The target is a probable molybdenum cofactor guanylyltransferase from Bacillota, or possibly one domain of it: MEVSGIILAGGRSSRMGRDKTLLSFNNETLIERTLNKLAGVVDEIIIASNHTAKYNCSGVKEVPDHYPGLGPLAGLHAGLLAAQYQYAFVVSCDMPLFTGELARYLLARRSGYDVIAPAIRQRWEPLCAVYSRSCIGPIEQCLQAGVSQVYQFYPLVRVLKIAEPELQAVGNLEELFYNLNTPGDLTRLDQNGRYVK
The binder is an 86-residue minibinder, and the starting design was: MSKKEKTEKDKKKLKKLAKEALKAEGNSKKLQKILIKVLAILNSEDIDLPELDEELKEEFKEAYKVFKDKNYEKLKEILKEFIKKI

A model of the two together, with the target as the first chain:
């Protein structure tokens, strides 16, 4: 495989009223669940969290942003800088229901591209996607220009869009790309952290 | 704000930025920032992109490539044509 996993955990938890990465289901925190899913898919794991030792997970790098205050794009930048391998699967801790199958599917499509990203209803899912370390320069240029949305560097690189019809064979899209942003979003998860409704 | 009003506001901002890029001669760092801002607006998911010509988006990607190749004469031509079309 020779691929990295990057967990974007630098987001603010203000809308949740607490640190969502430490929310627990069946005695696993959200961050632990993400780590466990990636461990079977990637050859190293990096957490971009604005800290160097917040989670203290054995064998996992934690890296802070080099461009503070510029959101997930800055986290992606920091993760790619720390990565040993050319390609990384990148996932936000806000998306707890992604699967190893989705990650493997996207990684398998990496040859010839700098980004392999899902698009749902004409909107990118940039925080559950594959990035090459070749993106570092373009990302830096965007960060230096004050551009902070992750997908906004895509015009500068070779992007493979994975659209809905293709993704539907991988799993239920509403579930796979579900975001936990507010306390209300927890109502879509049962006590085991599985998708309902 | 209506979609038509938002589109016209975005076109006005794009035109302003392209004019600033023409004035940024000799300052490649400033010019790069301006060009990236224009690309960001043209490719934003929050802007009414169906009313903007896809040809304009592709033409501006060419401007960025030309900038990277340091062909500033061609870049000026592209920027002037962009301003005229927008």
């Amino acid at each position: 495989m020779e691929v990295s996993g990057i967990i974007l955990a630098g987001g603010r938890s203000s809308r949740m009223g607490r640190d969502k990465t430490l929310l627990s289901f069946n005695n696993e925190t959200l961050i632990e669940r993400t780590l466990n899913k990636l461990a079977g898919v990637v050859d190293e794991i990096i957490i971009a969290s604005n800290h160097t030792a917040k989670y203290n997970c054995s064998g996992v790098k934690e890296v802070p942003d080099h461009y503070p205050g510029l959101g997930p794009l800055a986290g992606l930048h920091a993760g790619l800088l720390a990565a040993q391998y050319q390609y990384a699967f990148v996932v936000s801790c806000d998306m707890p229901l992604f699967t190893g199958e989705l990650a493997r599917y996207l990684l398998a499509r990496r040859s010839g591209y700098d980004v392999i990203a899902p698009a749902i209803r004409q909107r990118w899912e940039p925080l559950c996607a594959v990035y090459s370390r070749s993106c570092i320069g373009p990302i830096e240029q965007c960060l230096q220009a004050g551009v902070s949305q992750v997908y906004q560097f895509y015009p500068l690189v070779r992007v493979l869009k994975i659209a809905e019809p293709e993704l539907q064979a991988v799993g239920n899209l509403e579930e796979l790309f579900y975001n936990l942003n507010t306390p209300g979003d927890l109502t879509r998860l049962d006590q085991n952290g599985r998708y309902v409704k | 704000m209506s979609k038509k009003e938002k589109t016209e506001k975005d076109k006005k901002k794009l035109k302003k930025l392209a004019k600033e890029a023409l004035k940024a001669e000799g300052n490649s760092k400033k010019l790069q920032k301006i060009l990236i801002k224009v690309l960001a607006i043209l490719n934003s998911e929050d802007i009414d992109l169906p009313e903007l010509d896809e040809e304009l988006k592709e033409e501006f990607k060419e401007a960025y490539k030309v900038f990277k190749d340091k062909n500033y004469e061609k870049l000026k031509e592209i920027l002037k044509e962009f301003i005229k079309k927008i």

Everything below was computed, not measured: the structures and the binding outcomes alike are a model's predictions, and whether any of these designs binds is unknown.

The site on the target combined helical residues (Gln141, Cys142, Gln144, Ala145, Tyr151, Gln152, Pro155, Leu156), strand residues (Ala119, Lys161) and loop residues (Gln122, Arg123, Trp124, Val147). In the starting model, the binder met it mainly with helix 2. Gln32, Lys33 and Ile36 lay against the target's 141–145 stretch, Ala40 touched Val147 and Gln152 and hydrogen-bonded to Gln152 through its backbone, and Asn43 reached Pro155. In the loop that followed, binder Glu45 formed a salt bridge with target Arg123, contacted Trp124 and Tyr151, and hydrogen-bonded to both; Asp46 also paired with Arg123. From helix 3, Lys61 touched Pro155, while Tyr64 hydrogen-bonded to Gln141 and rested on Leu156.

Step 1 paired Glu45Pro, in the loop, with Phe60Met on helix 3. Predicted binding after the two substitutions was stronger, and both were carried forward. Glu45 had offered charge and hydrogen bonds; Pro45 gave these up, along with Tyr151, but touched Ala119 and Gln122 as well as Arg123 and Trp124. Residue 60 had no steady target contact before or after. The pose also shifted, so the gain could not be assigned to one change, though broader nonpolar contact at 45 may have offset the lost charge pair.

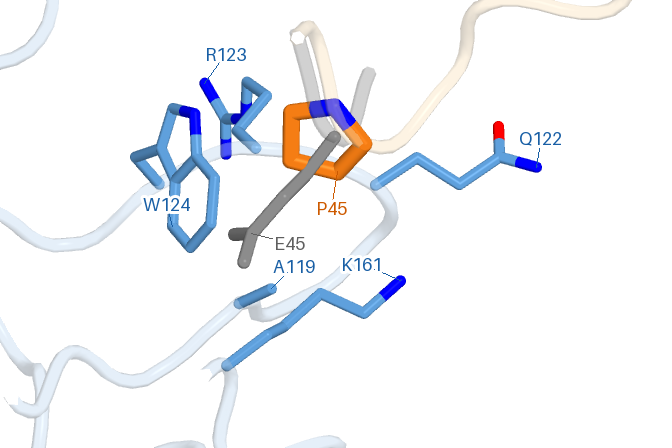
Close-up of Glu45Pro near target Ala119, Gln122, Arg123, Trp124 and Lys161, with the old side chain gray, the new one orange and the target's residues blue. Dashes in these pictures mark polar contacts in a single prediction; some don't hold up in repeat predictions, and the text doesn't count them.

Step 2 made four substitutions: Ile36Met, Ala40Tyr and Asn43Met on helix 2, and Tyr64Ile on helix 3. It was the quadruple variant whose binding was assessed here, and that binding was predicted to be far weaker than the incumbent's, which stayed in place. In the incumbent, Ile36 touched Cys142, Val147 and Gln152, Ala40 touched Gln152, Asn43 met Pro155, and Tyr64 held Gln141 and Leu156. The model could not place the variant reliably, so its new contacts cannot be read. Bulky Tyr40 may have been too large where alanine had sat close to the target, but nothing isolated it.

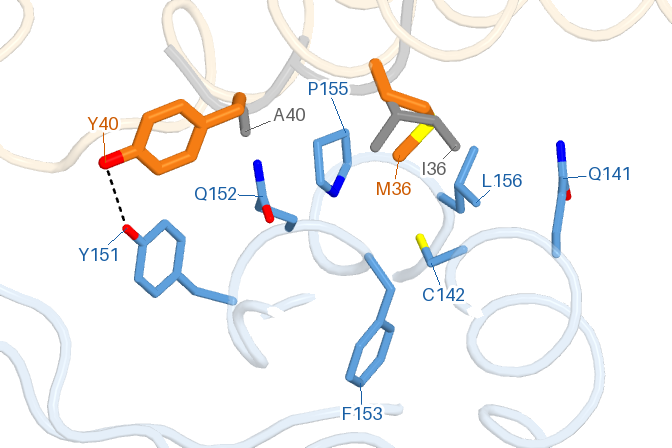
Close-up of Ile36Met and Ala40Tyr near target Gln141, Cys142, Tyr151, Gln152, Phe153, Pro155 and Leu156.

Step 3 joined Ser44Gly and Asp48Glu, both in the loop. Effect of the pair on predicted target engagement: greatly reduced relative to the incumbent, which was kept. Ser44 had made only a marginal contact with Trp124, and Gly44 made the same one. Neither Asp48 nor Glu48 had a steady partner on the target. The contacts therefore do not explain so large a drop.

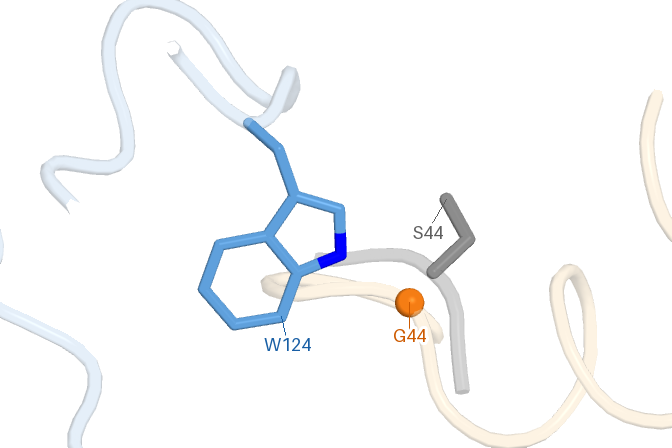
Close-up of Ser44Gly near target Trp124.

Step 4 put Ile47Pro beside Asp48Glu, again in the loop. Predicted binding after this pair was much weaker, and the incumbent stood. Ile47 and Asp48 had both lacked steady target contacts. Pro47 now touched Gln122 and Glu48 grazed it, while Pro45 lost its own contact there. The new contacts may thus have replaced an old one more than they enlarged the interface.

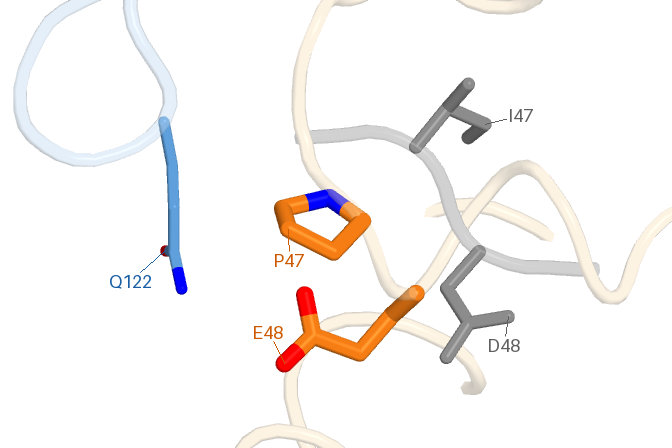
Close-up of Ile47Pro and Asp48Glu near target Gln122, with the old binder laid onto the new pose.

Step 5 combined Asn43Ala, at the end of helix 2, with Lys74Arg on helix 4. It was this double variant whose binding was assessed, and the prediction came out far weaker than for the incumbent, which was retained. Asn43 had touched Pro155; Ala43 touched both Pro155 and Tyr151. Residue 74 met nothing steadily in either form. The pose moved, bringing Lys33 to Ala145, Ile36 to Gln141 and Asp46 into a salt bridge with Arg123, but costing Lys29 and Gln32 their contacts with Ala145 and Ile36 its contact with Gln152. That exchange does not clearly account for the size of the loss.

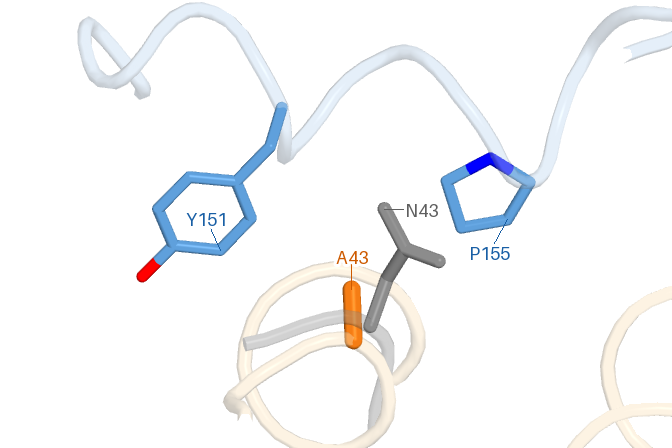
Close-up of Asn43Ala near target Tyr151 and Pro155, with the old binder laid onto the new pose.

Step 6 brought in Lys33Leu on helix 2 and Asp46Glu in the loop. Effect of the two on predicted target engagement: strongly reduced relative to the incumbent, which remained. Lys33 had lain against Val147, and Leu33 did the same. Glu46 kept the contact with Gln122 and added a backbone-to-backbone hydrogen bond. The one listed loss was Lys29 from Ala145, too little to explain the result.

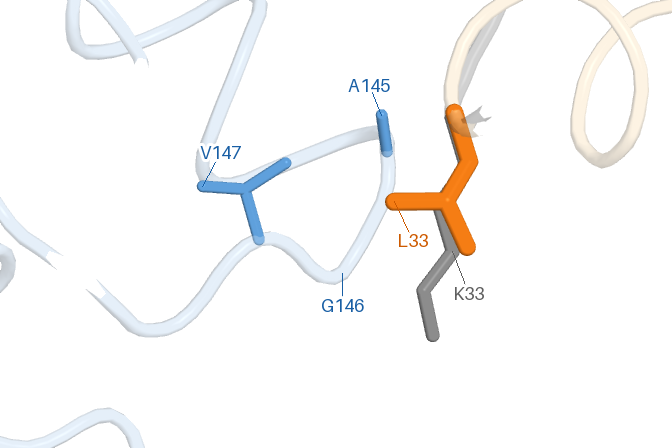
Close-up of Lys33Leu near target Ala145, Gly146 and Val147.

Step 7 changed four helix 2 residues at once: Gln32Tyr, Lys37Pro, Leu39Tyr and Ala40Glu. Predicted binding after this set was far weaker, and the incumbent was kept. Before, Gln32 had touched Ala145, Lys37 had grazed Gln152, Leu39 had met Pro155 and Ala40 had met Gln152. The variant had no dependable placement, so no replacement contacts can be claimed. Proline tends to disrupt the interior of a helix, a plausible contributor here, though the set did not separate it from the other three.

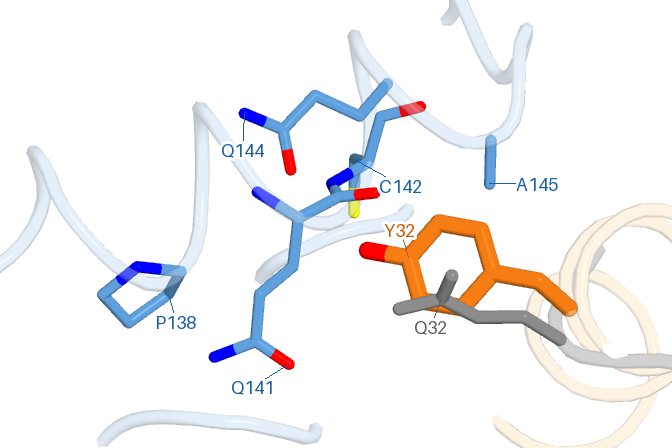
Close-up of Gln32Tyr near target Pro138, Gln141, Cys142, Gln144 and Ala145, with the variant laid onto the earlier design's pose.

Step 8 gathered Leu39Val on helix 2, Pro45Leu and Asp46Gln in the loop, and Tyr64His on helix 3. It was the combined variant whose binding was assessed, and it was predicted to bind far more weakly than the incumbent, which was not replaced. The old residues had covered much of the site: Leu39 on Pro155, Pro45 on Ala119 through Trp124, Asp46 on Gln122, and Tyr64 on Gln141 and Leu156. Again the new placement was unreliable. Four simultaneous changes at contacting positions leave the cause open.

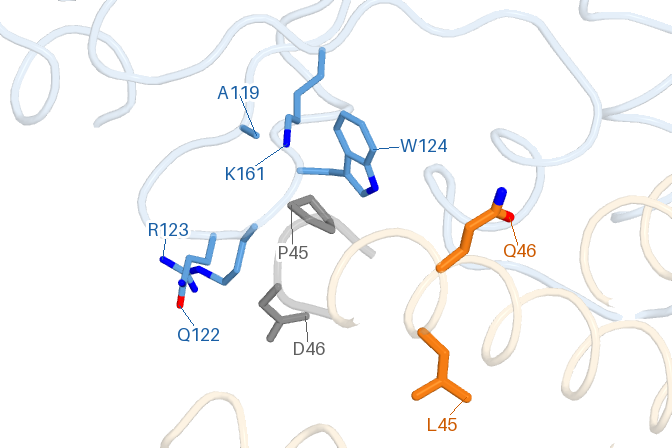
Close-up of Pro45Leu and Asp46Gln near target Ala119, Gln122, Arg123, Trp124 and Lys161, with the variant laid onto the earlier design's pose.

Step 9 comprised Lys15Arg on helix 1, Asn43Ala on helix 2, Ile47Pro in the loop and Lys57Leu on helix 3. Effect of the four on predicted target engagement: improved relative to the incumbent, so all four were carried forward. Ala43 touched Tyr151, Gln152 and Pro155, where Asn43 had met only Pro155. Pro47, replacing an isoleucine without steady contact, reached Ala119, Arg123, Trp124 and Lys161. Leu57 met Pro155, which Lys57 had not; residue 15 stayed clear of the target. The added nonpolar contact may have helped, but the pose shifted too, and no single substitution can take the credit.

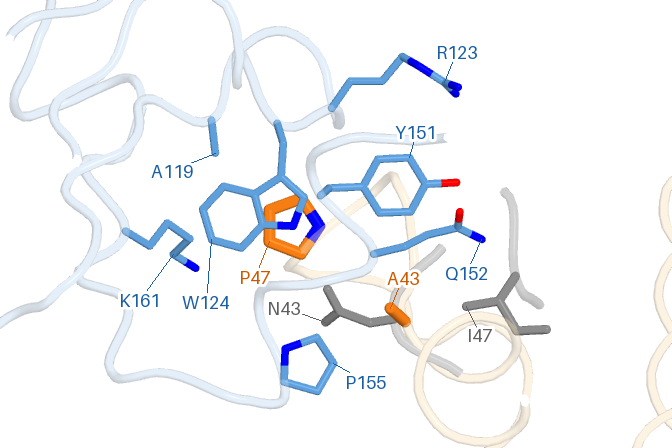
Close-up of Asn43Ala and Ile47Pro near target Ala119, Arg123, Trp124, Tyr151, Gln152, Pro155 and Lys161, with the old binder laid onto the new pose.

Step 10 tested Lys33Tyr on helix 2 with Lys68Ala on helix 3. Predicted binding after the pair was far weaker, and the step 9 design remained the incumbent. Lys33 had touched Ala145; Tyr33 moved to Gly146 and Val147. Lys68 had only skimmed Gln141, and Ala68 met nothing. Gln32, Lys37 and Ala40 also lost contacts, with Gln141, Ala145 and Val147 respectively. The larger aromatic ring may have disturbed its neighbors.

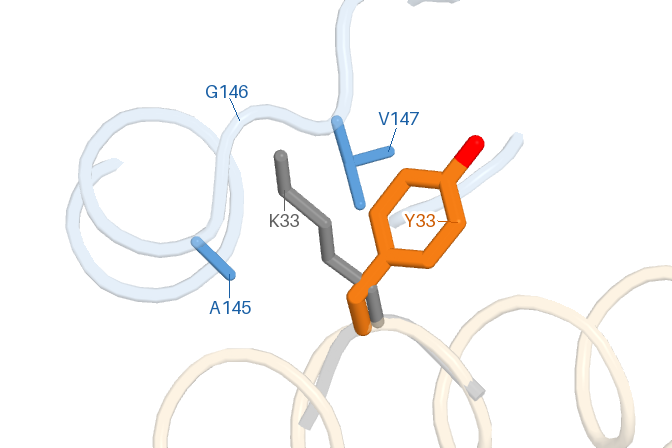
Close-up of Lys33Tyr near target Ala145, Gly146 and Val147, with the old binder laid onto the new pose.

Step 11 substituted two helix 3 residues, Leu57Ile and Tyr64Gln. It was this double variant whose binding was assessed, and it was predicted to be about on par with the incumbent, which was kept. Leu57 had rested on Pro155, while Ile57 only brushed it. Tyr64 had hydrogen-bonded to Gln141 and covered Leu156; Gln64 lost the bond and kept a faint touch on Leu156. Gln32 also left Gln141. The thinner contacts would suggest a loss, so the near tie is not explained by them.

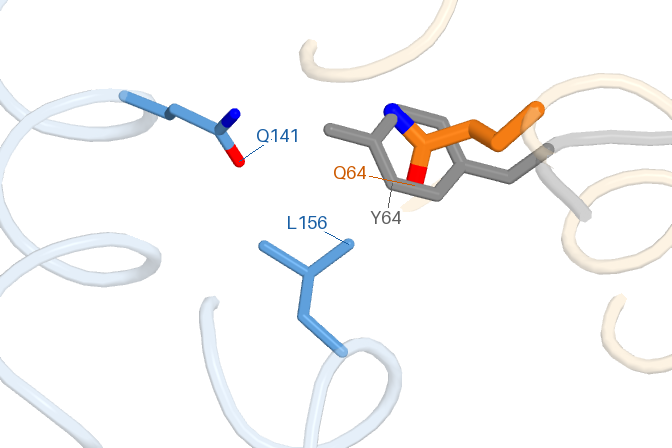
Close-up of Tyr64Gln near target Gln141 and Leu156.

Step 12 coupled Leu39Val on helix 2 with Leu57Pro on helix 3. Effect of the pair on predicted target engagement: greatly reduced relative to the incumbent, which stood. Val39 kept Pro155 and added Leu156, but Pro57 lost the Pro155 contact that Leu57 had made. Proline within helix 3 may also have strained the helix, though the pair was not separated.

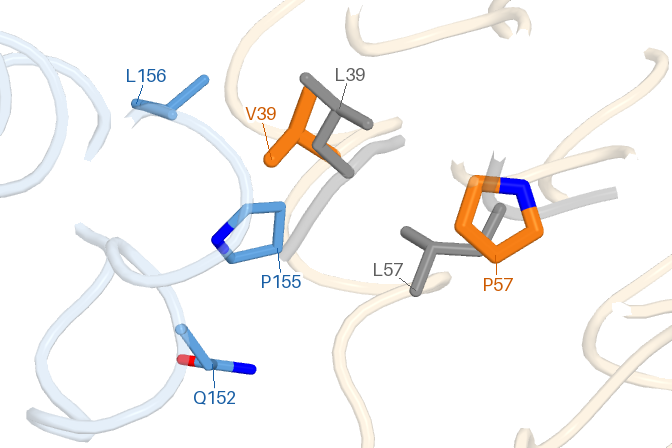
Close-up of Leu39Val and Leu57Pro near target Gln152, Pro155 and Leu156.

Step 13 introduced Leu39Ile and Ala43Gly on helix 2, with Pro45Asn and Pro47Leu in the loop. Predicted binding after the four was weaker, and the incumbent was retained. Ile39 still met Pro155. Gly43, with no side chain, lost all three of Ala43's partners. Asn45 held Arg123, Trp124 and Tyr151, with its side chain hydrogen-bonding to Trp124's backbone. Leu47 gained Gln122 but lost Ala119 and Lys161, and the salt bridge between binder Asp48 and target Lys161 disappeared. Less contact around 43 and 47 may have contributed.

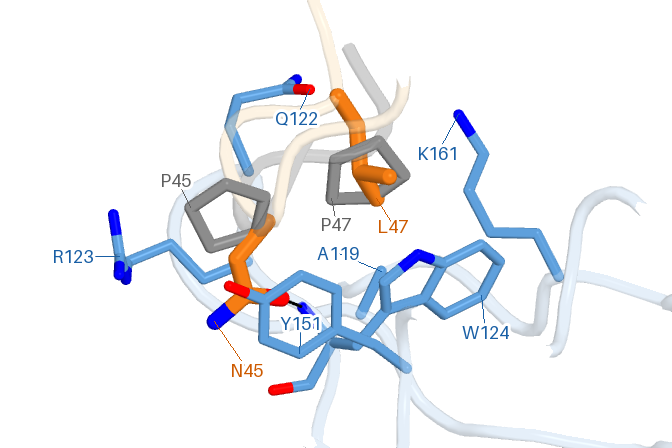
Close-up of Pro47Leu and Pro45Asn near target Ala119, Gln122, Arg123, Trp124, Tyr151 and Lys161.

Step 14 set Ile36Val on helix 2 beside Lys68Asp on helix 3. It was this variant whose binding was assessed, and the prediction was roughly on par with the incumbent, which stayed. Val36 kept all of Ile36's partners: Gln141, Cys142 and Ala145. Asp68 lost only a glancing touch on Gln141. Valine is a similar, slightly smaller nonpolar side chain, which fits the small effect.

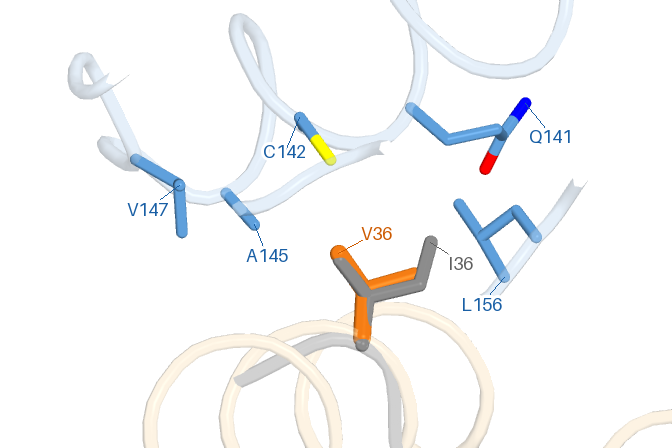
Close-up of Ile36Val near target Gln141, Cys142, Ala145, Val147 and Leu156.

Step 15 altered the loop with Pro45Val and Asp48Tyr. Effect of the two on predicted target engagement: reduced relative to the incumbent, which was kept. Pro45 had touched Arg123 and Tyr151 and shared a backbone-to-backbone hydrogen bond with Trp124; Val45 touched Gln122 and Trp124 instead. Asp48 had formed a salt bridge with Lys161, and uncharged Tyr48 found no steady partner. Losing that charge pair may have mattered, but position 45 changed as well.

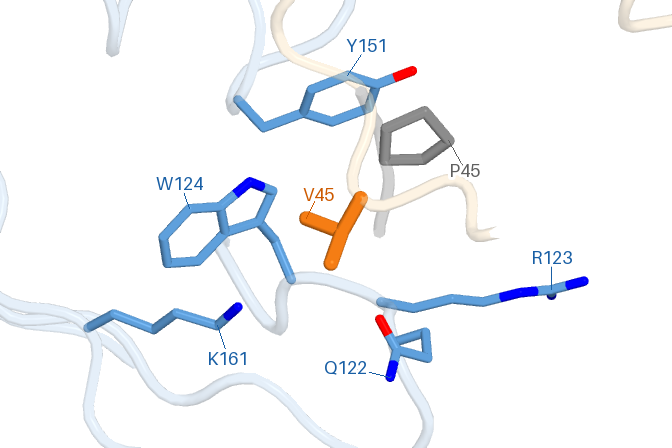
Close-up of Pro45Val near target Gln122, Arg123, Trp124, Tyr151 and Lys161.

Step 16 placed two aromatic residues in the loop, Ser44Tyr and Pro45Trp. Predicted binding after the pair was weaker, and the incumbent held. Ser44's backbone hydrogen bond to Trp124 was gone, and Tyr44 only skimmed Arg123 and Tyr151. Trp45 covered Ala119, Gln122 and Arg123 but gave up Trp124 and Tyr151. Nearby, Pro47 exchanged Ala119 for Gln122, and Asp46 lost Gln122. The two large rings may have crowded the loop out of its earlier arrangement.

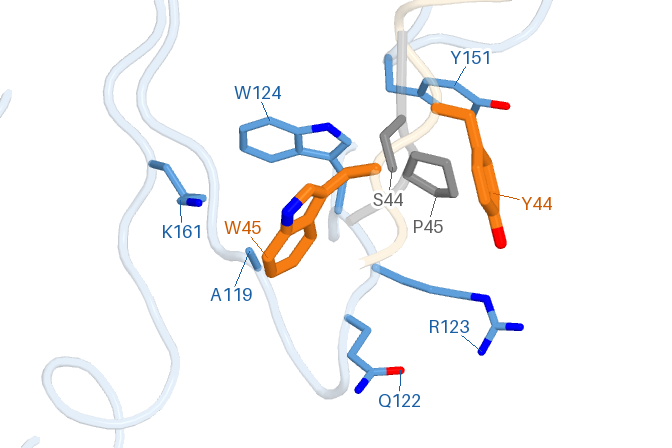
Close-up of Pro45Trp and Ser44Tyr near target Ala119, Gln122, Arg123, Trp124, Tyr151 and Lys161, with the old binder laid onto the new pose.

Step 17 matched Lys37Gln on helix 2 with Ser44Gly in the loop. It was this double variant whose binding was assessed, and it was predicted to be stronger than the incumbent's; both substitutions were carried forward. Lys37 had lain against Ala145, whereas the side chain of Gln37 hydrogen-bonded to Ala145's backbone. Gly44 lost serine's backbone hydrogen bond and only grazed Trp124 and Tyr151, and Ala43 let go of Tyr151. The new polar contact at 37 may have outweighed those losses, though the pair was not separated.

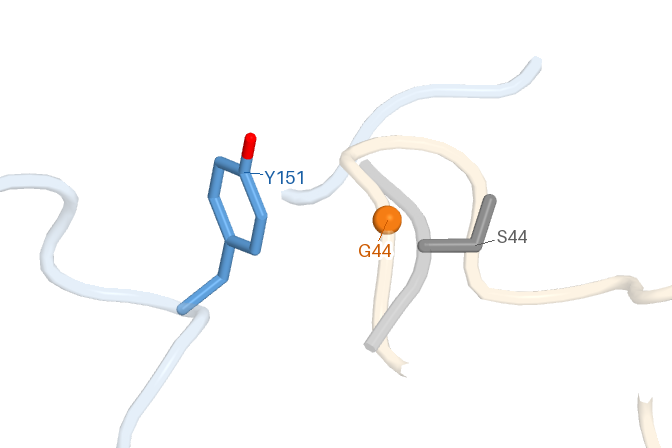
Close-up of Ser44Gly near target Tyr151.

Step 18 trimmed four side chains: Ile36Val and Leu39Thr on helix 2, Pro45Ala and Pro47Ala in the loop. Effect of the set on predicted target engagement: far lower than the incumbent, which was kept. Val36 again held its three partners. Thr39 only brushed Pro155 and Leu156, Ala45 lost both Tyr151 and the hydrogen bond with Trp124, and Ala47 was left with slight touches on Gln122 and Arg123. Asp46 lost Gln122, and Asp48 lost its salt bridge with Lys161. The smaller side chains probably left the loop poorly anchored.

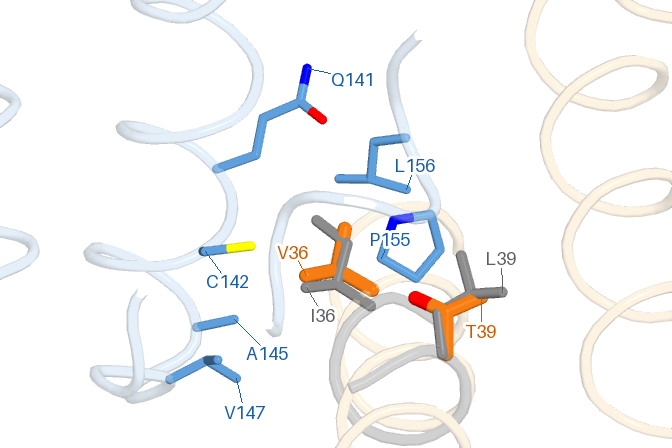
Close-up of Ile36Val and Leu39Thr near target Gln141, Cys142, Ala145, Val147, Pro155 and Leu156.

The best design overall was therefore the one from step 17, predicted to bind far more strongly than the start: MSKKEKTEKDKKKLRKLAKEALKAEGNSKKLQKILIQVLAILAGPDPDLPELDEELLEEMKEAYKVFKDKNYEKLKEILKEFIKKI

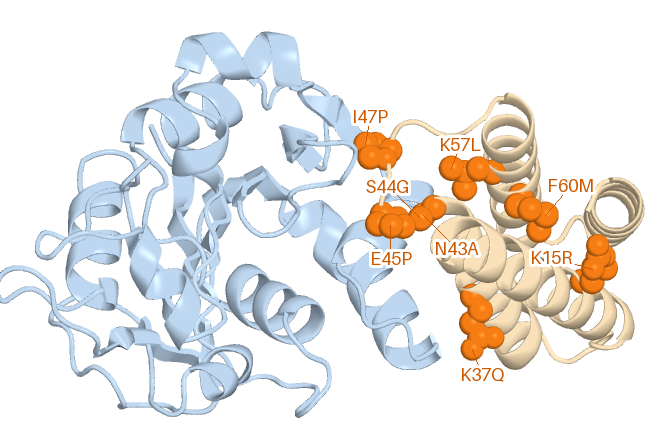
The whole final complex, with the target pale blue, the binder pale orange and the side chains that differ from the start shown as orange spheres.

Taken together, the predictions favored a binder that lays a mostly nonpolar helix 2 along the target and follows it with a compact, proline-containing loop. At 36, isoleucine suited Gln141, Cys142 and Ala145, and valine kept those contacts. At 39, leucine served Pro155; every set that replaced it fared worse, though never with that change alone. Position 40 favored small alanine, close to Val147 and Gln152, over tyrosine or glutamate, each tried only within larger sets. Alanine at 43 kept contact with Pro155 where glycine did not, but it appeared in both a losing and a winning combination, so its value seemed to depend on context.

In the loop, proline at 45 and 47 gave the best predicted combination, near Trp124 and Tyr151 and across Ala119, Arg123, Trp124 and Lys161 respectively. Even so, Ile47Pro did poorly beside Asp48Glu, just as Ser44Gly did before succeeding in another background. Aspartate at 48 is worth keeping for its charge pairing with Lys161, and aspartate at 46 for its contact with Gln122. On helix 3, leucine or isoleucine at 57 was tolerated facing Pro155, while Tyr64 offered a hydrogen bond to Gln141 that glutamine could apparently forgo at little cost. Glutamine at 37 added a polar link to Ala145's backbone, and lysine at 33 outlasted both leucine and tyrosine.

What the predictions advise against is proline inside the helices, bulky aromatic residues at 40, 44 or 45, and trimming several contact residues together. Because nearly every verdict came from substitutions made in combination, these remain preferences to test one at a time.